# Mutating a minibinder against a DUF4440 protein

The target was a DUF4440 domain-containing protein. Its site offered a hydrophobic stretch of strands, bordered by a helix and loops bearing charged side chains.

Target sequence: MASVEQELLALERQFWTGGSKFYQENVDESCLIVFNRDMAGVMSNKDIAATVKNGNRWKDLEIKLKGLVTPSEDTTILSYEARATRESGGRYAALVSTGYAKRDGRWKMVFHQQTPLA

Starting binder, 91 residues: NIFEDREHLAVLIRFAIKKHGSSSDYLSEEEAEKIIREIARILSKEVSKEVKERIERELLEVYRKSKDHTKKGIATALTELLARILQEAAQ

Structure prediction before any mutation:
Amino acid sequence: MASVEQELLALERQFWTGGSKFYQENVDESCLIVFNRDMAGVMSNKDIAATVKNGNRWKDLEIKLKGLVTPSEDTTILSYEARATRESGGRYAALVSTGYAKRDGRWKMVFHQQTPLA
Amino acid sequence: NIFEDREHLAVLIRFAIKKHGSSSDYLSEEEAEKIIREIARILSKEVSKEVKERIERELLEVYRKSKDHTKKGIATALTELLARILQEAAQ
Repeated sequence: MASVEQELLALERQFWTGGSKFYQENVDESCLIVFNRDMAGVMSNKDIAATVKNGNRWKDLEIKLKGLVTPSEDTTILSYEARATRESGGRYAALVSTGYAKRDGRWKMVFHQQTPLA
Repeated sequence: NIFEDREHLAVLIRFAIKKHGSSSDYLSEEEAEKIIREIARILSKEVSKEVKERIERELLEVYRKSKDHTKKGIATALTELLARILQEAAQ
């Protein structure tokens, strides 16, 4: 049986490489998004899924877990450092925090933020 | 640069639409101008003045030529053009 940590890291990897259908199935009804002062707020599942329809395909993804907390049985927040290759070929790195809520036995993303490194 | 990725540009444009659009599913020309000006302002820290002016001009032209002025249609069209402009500017 996979741990909550292993399960959520598997979801995170799929969010980095997956498309609109994966987002539709694994993001809650709405989700708090934070990338910077100009890209922060609540987005609907539909709007979030639309951002990856014509989107990038991240390659060579590396994740180093920084921590994980479980405020309740149905809420988990994790943070990790991500490094990946852009579709254009350059590198991207960020500190990531993602929050999940459990809905009918399944973890759904309710919060996601990235702090770009360098 | 966070703006090198189409995915992040799509998010930027959706937030700009949320900020300046009404509750309507459609964007007026006045709303589109505000959205585009906001996008250009945000990107001005990352691009030359020439590229900023190109963004302002060409994105507005896409709105004016589009037959689909829904928020969804405009978001898609602006994301595609903006990504191309920024990719070309980086070359």

The binder laid its first helix across target Phe35, Met39 and Met43, while its acidic N-terminal loop met target Arg86. Nothing was assayed; all structures and effects on binding were computed.

Each mutant combined several binder mutations on the parent sequence, meaning the best design so far. Residues below belong to the binder unless marked as the target's.

## 1. p.Asp5Glu, p.Leu12Gln, p.Lys18Arg

Asp5 had touched target Trp58 and salt-bridged target Arg86, Leu12 had rested on target Met39, and Lys18 had hydrogen-bonded to target Val42's backbone.

Predicted affinity fell far below that of the parent sequence. No reliable pose emerged; polar glutamine may have suited the methionine surface poorly.

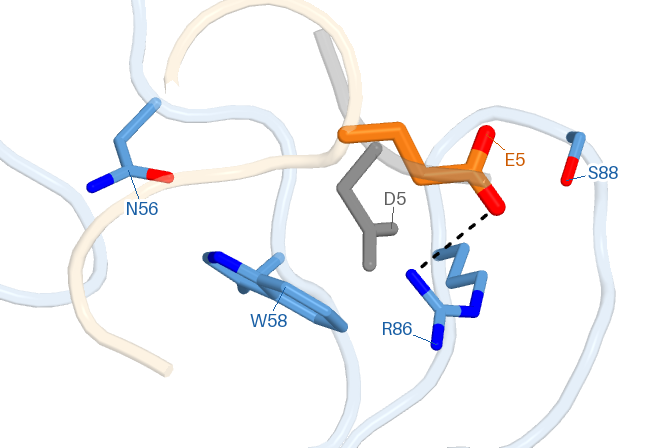
Position 5 with p.Asp5Glu (old side chain gray, new orange), near target Trp58 and Arg86 (blue). These views use one predicted model apiece and draw its polar contacts as dashes; some don't hold up in repeat predictions, and the text doesn't count them.

## 2. p.Asp5Phe, p.His8Tyr, p.Leu12Met, p.Arg41Tyr

His8 had lain against target Phe35 and Tyr92 and hydrogen-bonded to target Gln114. Asp5, Leu12 and Arg41 had engaged target Arg86, Met39 and Asp38, respectively.

These mutations greatly loosened the modelled grip and left the binder's placement uncertain. Removing salt-bridging charges while adding bulky rings was a plausible cause.

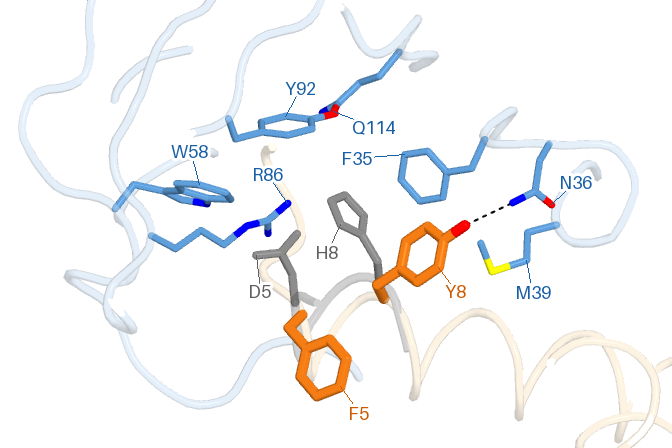
Mutations p.His8Tyr and p.Asp5Phe, with target Phe35, Trp58, Arg86 and Tyr92.

## 3. p.Arg6Gln, p.His8Tyr, p.Val11Gln, p.Lys18Phe

Val11 had nestled among target Phe35, Met39 and Thr51. Arg6 had grazed target Asn54, while His8 and Lys18 had supplied hydrogen bonds.

According to the model, this set likely diminished binding severely. With no dependable pose, burial of polar Gln11 was only one suspect.

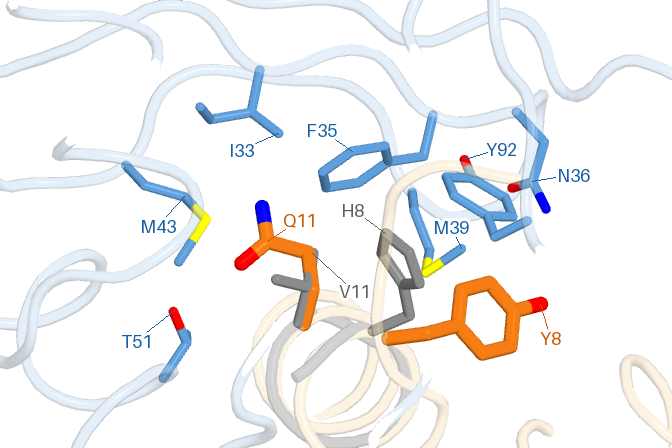
Mutations p.Val11Gln and p.His8Tyr, overlaid on the parent's pose near target Phe35, Met39 and Thr51.

## 4. p.Ile2Leu, p.Glu53Ala, p.Lys72Gln

Ile2, in the loop, had contacted target Phe35, Met39 and Pro116. Glu53 and Lys72, in the third and fourth helices, had lacked lasting target contacts.

Predicted affinity improved, and this mutant became the parent sequence. Leu2 kept those partners and added target Asn36, Gln72 brushed target Ala50, and Ala53 stayed uninvolved. Leucine, branching farther from the backbone, may have fitted better, although its effect was not isolated.

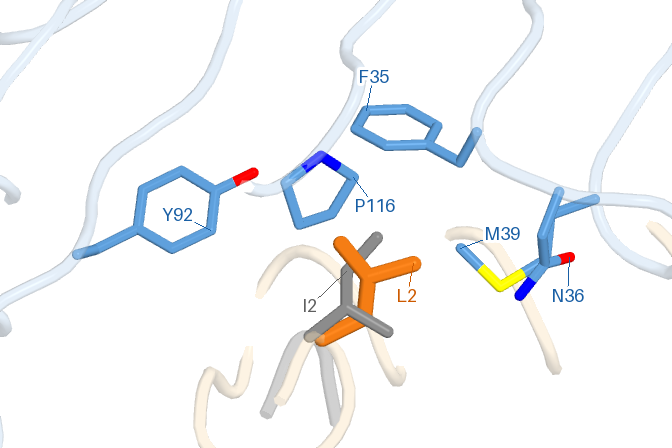
Mutation p.Ile2Leu, with target Phe35, Asn36, Met39 and Pro116.

## 5. p.Leu2Phe, p.Ala10Val, p.Val11Ile, p.Ile42Val

Leu2 and Val11 had shared target Phe35 and Met39. Ala10 had touched target Thr51, and Ile42 target Asp38.

The computed grip loosened. Phe2 lost target Asn36, the other replacements kept their partners, and Lys45 gained a salt bridge to target Asp38. Larger side chains at 2, 10 and 11 perhaps crowded an already filled interface.

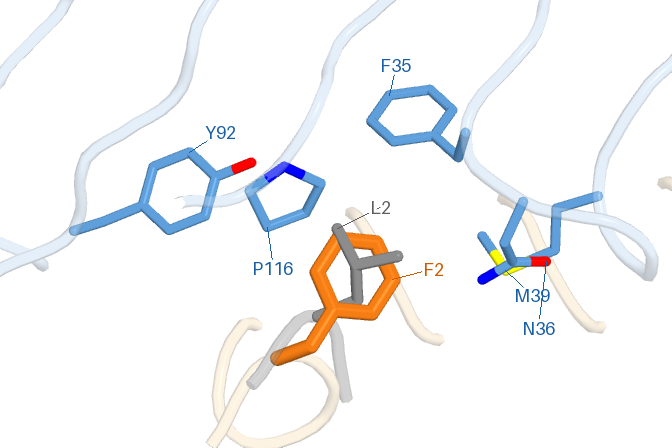
Mutation p.Leu2Phe, with target Phe35, Met39 and Pro116.

## 6. p.His8Asn, p.Arg14Gln, p.Phe15Trp

His8 had adjoined target Phe35 and Tyr92. Arg14 had touched target Met43 and salt-bridged target Asp47. Phe15 had covered target Ile33, Met39, Ala40, Gly41 and Met43.

The model indicated much weaker binding and could not place the binder reliably. Tryptophan may have been too large for that strand surface, or asparagine a poor substitute for histidine's ring.

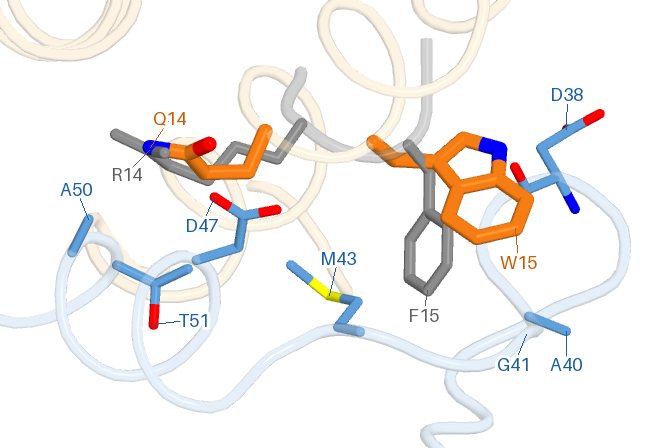
Mutations p.Phe15Trp and p.Arg14Gln, with target Gly41, Met43 and Asp47.

## 7. p.Asp5Asn, p.Glu7Gly, p.Arg14Lys

Asp5, Glu7 and Arg14 had salt-bridged target Arg86, Arg57 and Asp47, respectively. Glu7 had also hydrogen-bonded to target Trp58.

Predicted affinity diminished against the parent sequence. Lys14 preserved its bridge, but Asn5 retained only target Trp58, Gly7 made just glancing contacts, and Leu2 left target Pro116. Losing the acids probably mattered, and glycine can destabilize a helix.

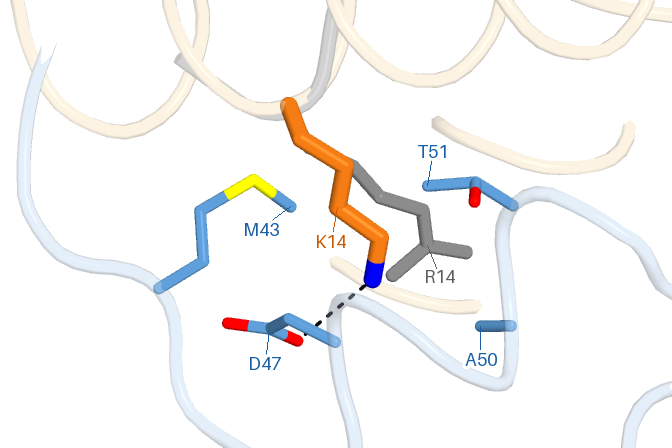
Mutation p.Arg14Lys, with target Met43 and Asp47.

## 8. p.Phe3Ala, p.Glu4Ile, p.Arg14Met

Phe3 had leaned on target Met39, while Glu4 and Arg14 had paired with target Arg86 and Asp47, respectively.

The modelled grip became far looser. Ala3 lost contact, Ile4 merely skimmed target Ser88, and Met14 lay against target Met43, Asp47 and Thr51 without a salt bridge. Weaker anchoring of the loop was a likely contributor.

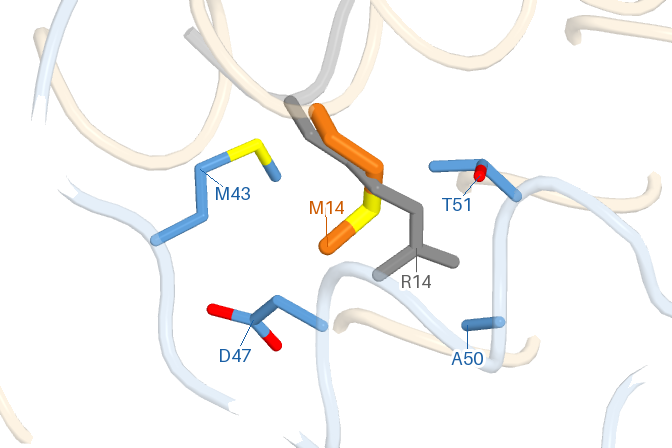
Mutation p.Arg14Met, with target Met43, Asp47 and Thr51.

## 9. p.His8Phe, p.Arg14His, p.Phe15Met, p.Lys52Val

His8 had met target Phe35 and Tyr92, Arg14 had bridged to target Asp47, and Phe15 had covered the target's strands. Lys52 had no steady partner.

By the model's account, binding likely diminished. Phe8 added target Met39 and Gln114, His14 lacked the bridge, Met15 lost target Ile33, and Val52 remained uninvolved. Despite its extra contacts, phenylalanine perhaps suited position 8's partly polar surroundings poorly.

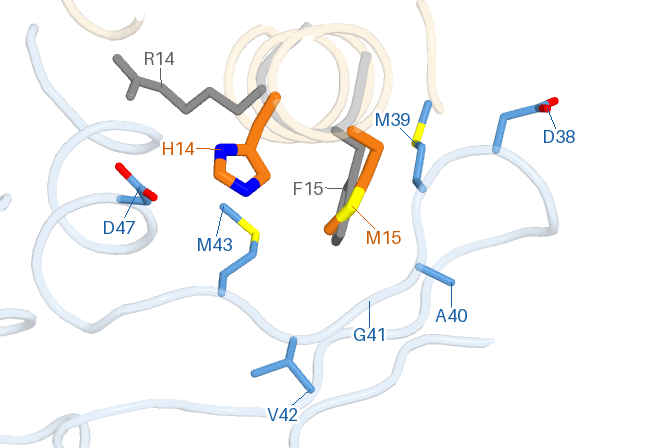
Mutations p.Phe15Met and p.Arg14His, with target Met39, Met43 and Asp47.

## 10. p.Asn1Ser, p.Arg14His, p.Lys65Ser, p.Glu80Asp

Asn1's backbone had hydrogen-bonded to target Arg86, and Arg14 had salt-bridged target Asp47. Lys65 and Glu80 had made no persistent target contact.

Predicted affinity improved, making this the new parent sequence. Ser1 kept the backbone bond, Ser65 stayed uninvolved, and His14 touched target Met43 and Asp47 without a bridge. Phe15 lost target Ile33. Asp80, on the fourth helix, gained a salt bridge to target Lys53, possibly outweighing those losses, though no mutation was tested alone.

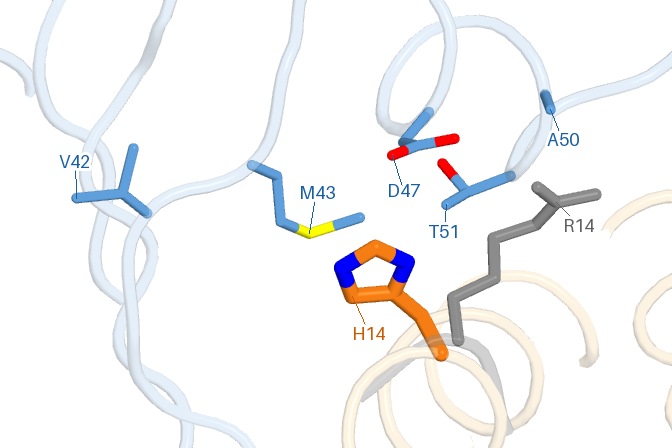
Mutation p.Arg14His, with target Met43 and Asp47.

## 11. p.Phe15Met, p.Gln72Leu, p.Gln87Lys

Phe15 had covered target Met39, Ala40, Gly41 and Met43. Gln72 had grazed target Lys46 and Ala50, and Gln87 target Ser88.

The computed grip stayed about as it was, and the parent sequence was kept. Met15 covered the same residues, Leu72 settled against target Lys46, and Lys87 had no steady partner. Flexible, hydrophobic methionine apparently could replace the ring in this combination.

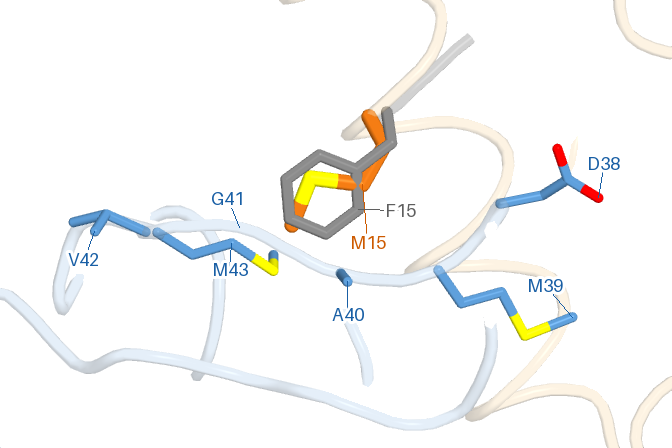
Mutation p.Phe15Met, with target Met39, Gly41 and Met43.

## 12. p.Glu4Asp, p.Asp5Gly, p.Glu7Lys

Glu4 and Asp5 had salt-bridged target Arg86, while Glu7 had engaged target Arg57 and Trp58.

The model suggested greatly diminished binding. Asp4 touched target Arg86 without bridging, Gly5 scarcely reached it, and Lys7 turned to target Tyr23 and Val52. Lost charge pairing with the target's arginines was the likely reason.

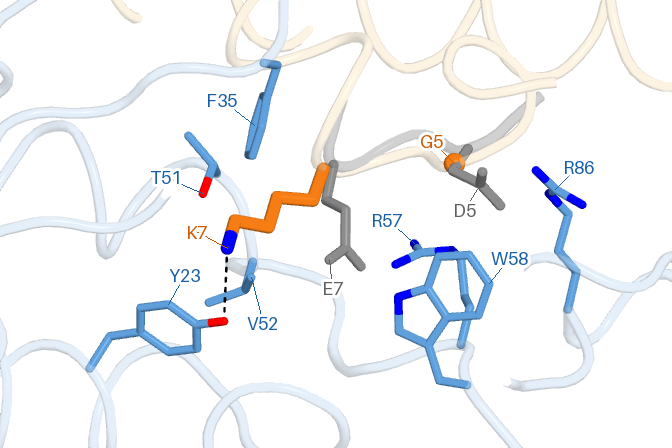
Mutations p.Glu7Lys and p.Asp5Gly, with target Tyr23, Arg57, Trp58 and Arg86.

## 13. p.Glu4Val, p.His8Ser, p.Phe15Asp, p.Asp80Gln

Glu4 and Asp80 had paired with target Arg86 and Lys53, respectively. His8 and Phe15 had sat on the target's strands.

Predicted affinity dropped steeply, with no trustworthy pose. Placing aspartate's charge against the target's methionines was probably costly, as was removing the acids at 4 and 80.

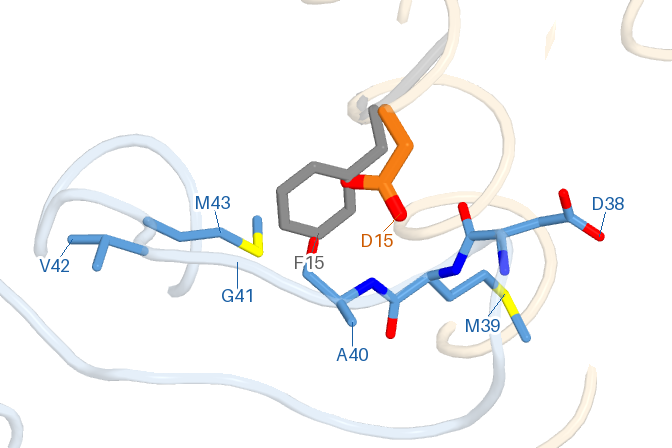
Mutation p.Phe15Asp, overlaid on the parent's pose near target Asp38, Met39 and Met43.

## 14. p.Arg6Gly, p.Glu7Lys, p.His8Lys

Arg6 had lain against like-charged target Lys53, Glu7 had bridged to target Arg57, and His8 had hydrogen-bonded to target Gln114.

The modelled grip loosened sharply. Gly6 lost contact, Lys7 approached target Arg57, Lys8 hydrogen-bonded to target Tyr92, and Asp5 lost its bridge to target Arg86. The target's arginines likely repelled the lysines.

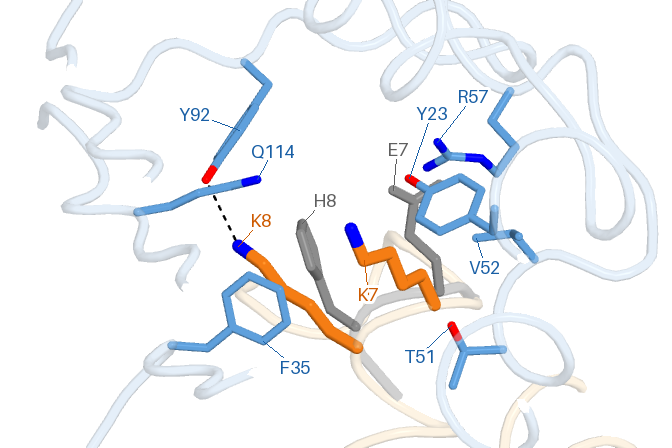
Mutations p.His8Lys and p.Glu7Lys, with target Phe35, Arg57 and Tyr92.

## 15. p.Asp5Phe, p.Arg6Lys, p.Glu7Asp, p.Ala10Leu

Asp5, Arg6, Glu7 and Ala10 had contacted target Arg86, Lys53, Arg57 and Thr51, respectively.

According to the model, binding likely weakened greatly. The pose shifted: Phe5 moved to target Asn36 and Met39, Asp7 bridged to target Arg86, Lys6 lost contact, and Leu10 stayed on target Thr51. Leu2 left target Phe35 and Met39, perhaps displaced by the new ring.

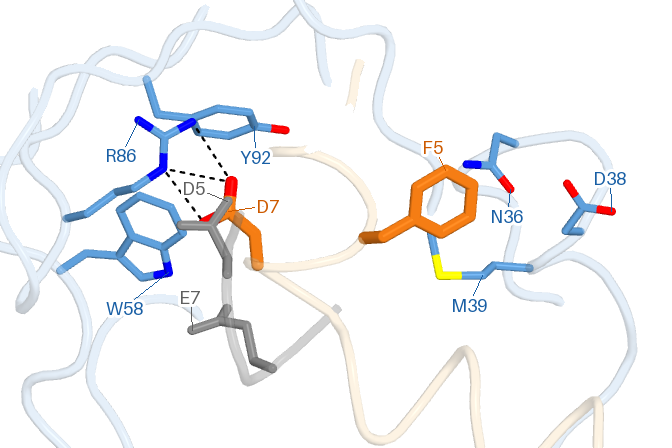
Mutations p.Glu7Asp and p.Asp5Phe, with the parent overlaid on the new pose near target Met39, Trp58 and Arg86.

## 16. p.Phe3Leu, p.His8Lys, p.Phe15Ala

Phe3 and Phe15 had both touched target Met39, and His8 had met target Phe35, Tyr92 and Gln114.

Predicted affinity fell far below that of the parent sequence, and no convincing pose emerged. Alanine probably left the strand uncovered, while lysine brought charge into a largely hydrophobic patch.

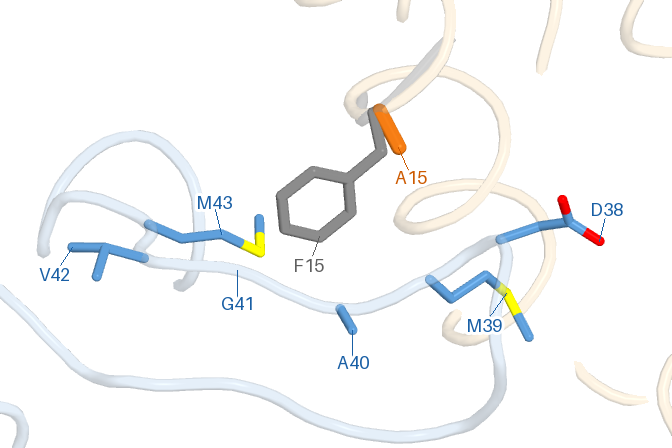
Mutation p.Phe15Ala, overlaid on the parent's pose near target Met39, Gly41 and Met43.

## The resulting design

Mutant 10 was best overall, with a confidently modelled interface and predicted binding far better than the start's. It carried p.Ile2Leu, p.Glu53Ala and p.Lys72Gln from mutant 4, plus p.Asn1Ser, p.Arg14His, p.Lys65Ser and p.Glu80Asp.

Final sequence: SLFEDREHLAVLIHFAIKKHGSSSDYLSEEEAEKIIREIARILSKEVSKEVKARIERELLEVYRSSKDHTKQGIATALTDLLARILQEAAQ

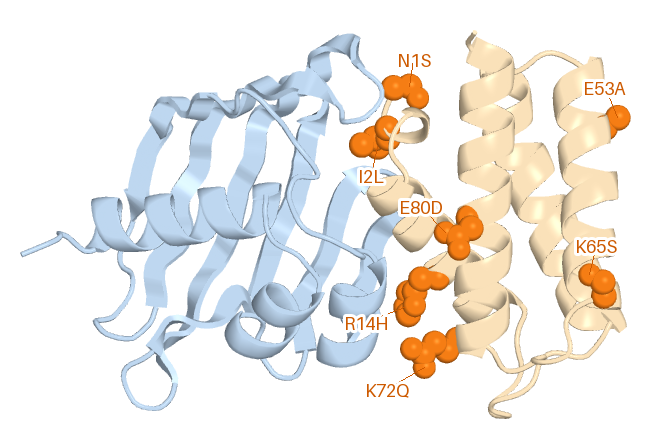
The final complex, with the target pale blue, the binder pale orange and side chains differing from the start as orange spheres.

## What this target wanted

Because mutations came in groups, individual preferences remained inferences. The predictions favored a hydrophobic center of Leu2, Phe3, Val11, Leu12 and Phe15 over target Phe35, Met39 and Met43, with methionine a possible alternative at 15. They favored histidine at 8, which combined ring packing with hydrogen bonding; every mutant replacing it fared worse.

At the rim, they favored Glu4 and Asp5 facing target Arg86, Glu7 facing target Arg57 and Trp58, and possibly Asp80 facing target Lys53. Position 14 could do without its salt bridge. The predictions argued against removing or reversing the N-terminal negative charges, putting strongly polar side chains at 11, 12 or 15, shrinking Phe15 to alanine, and adding bulk at 2, 10, 11 or 15.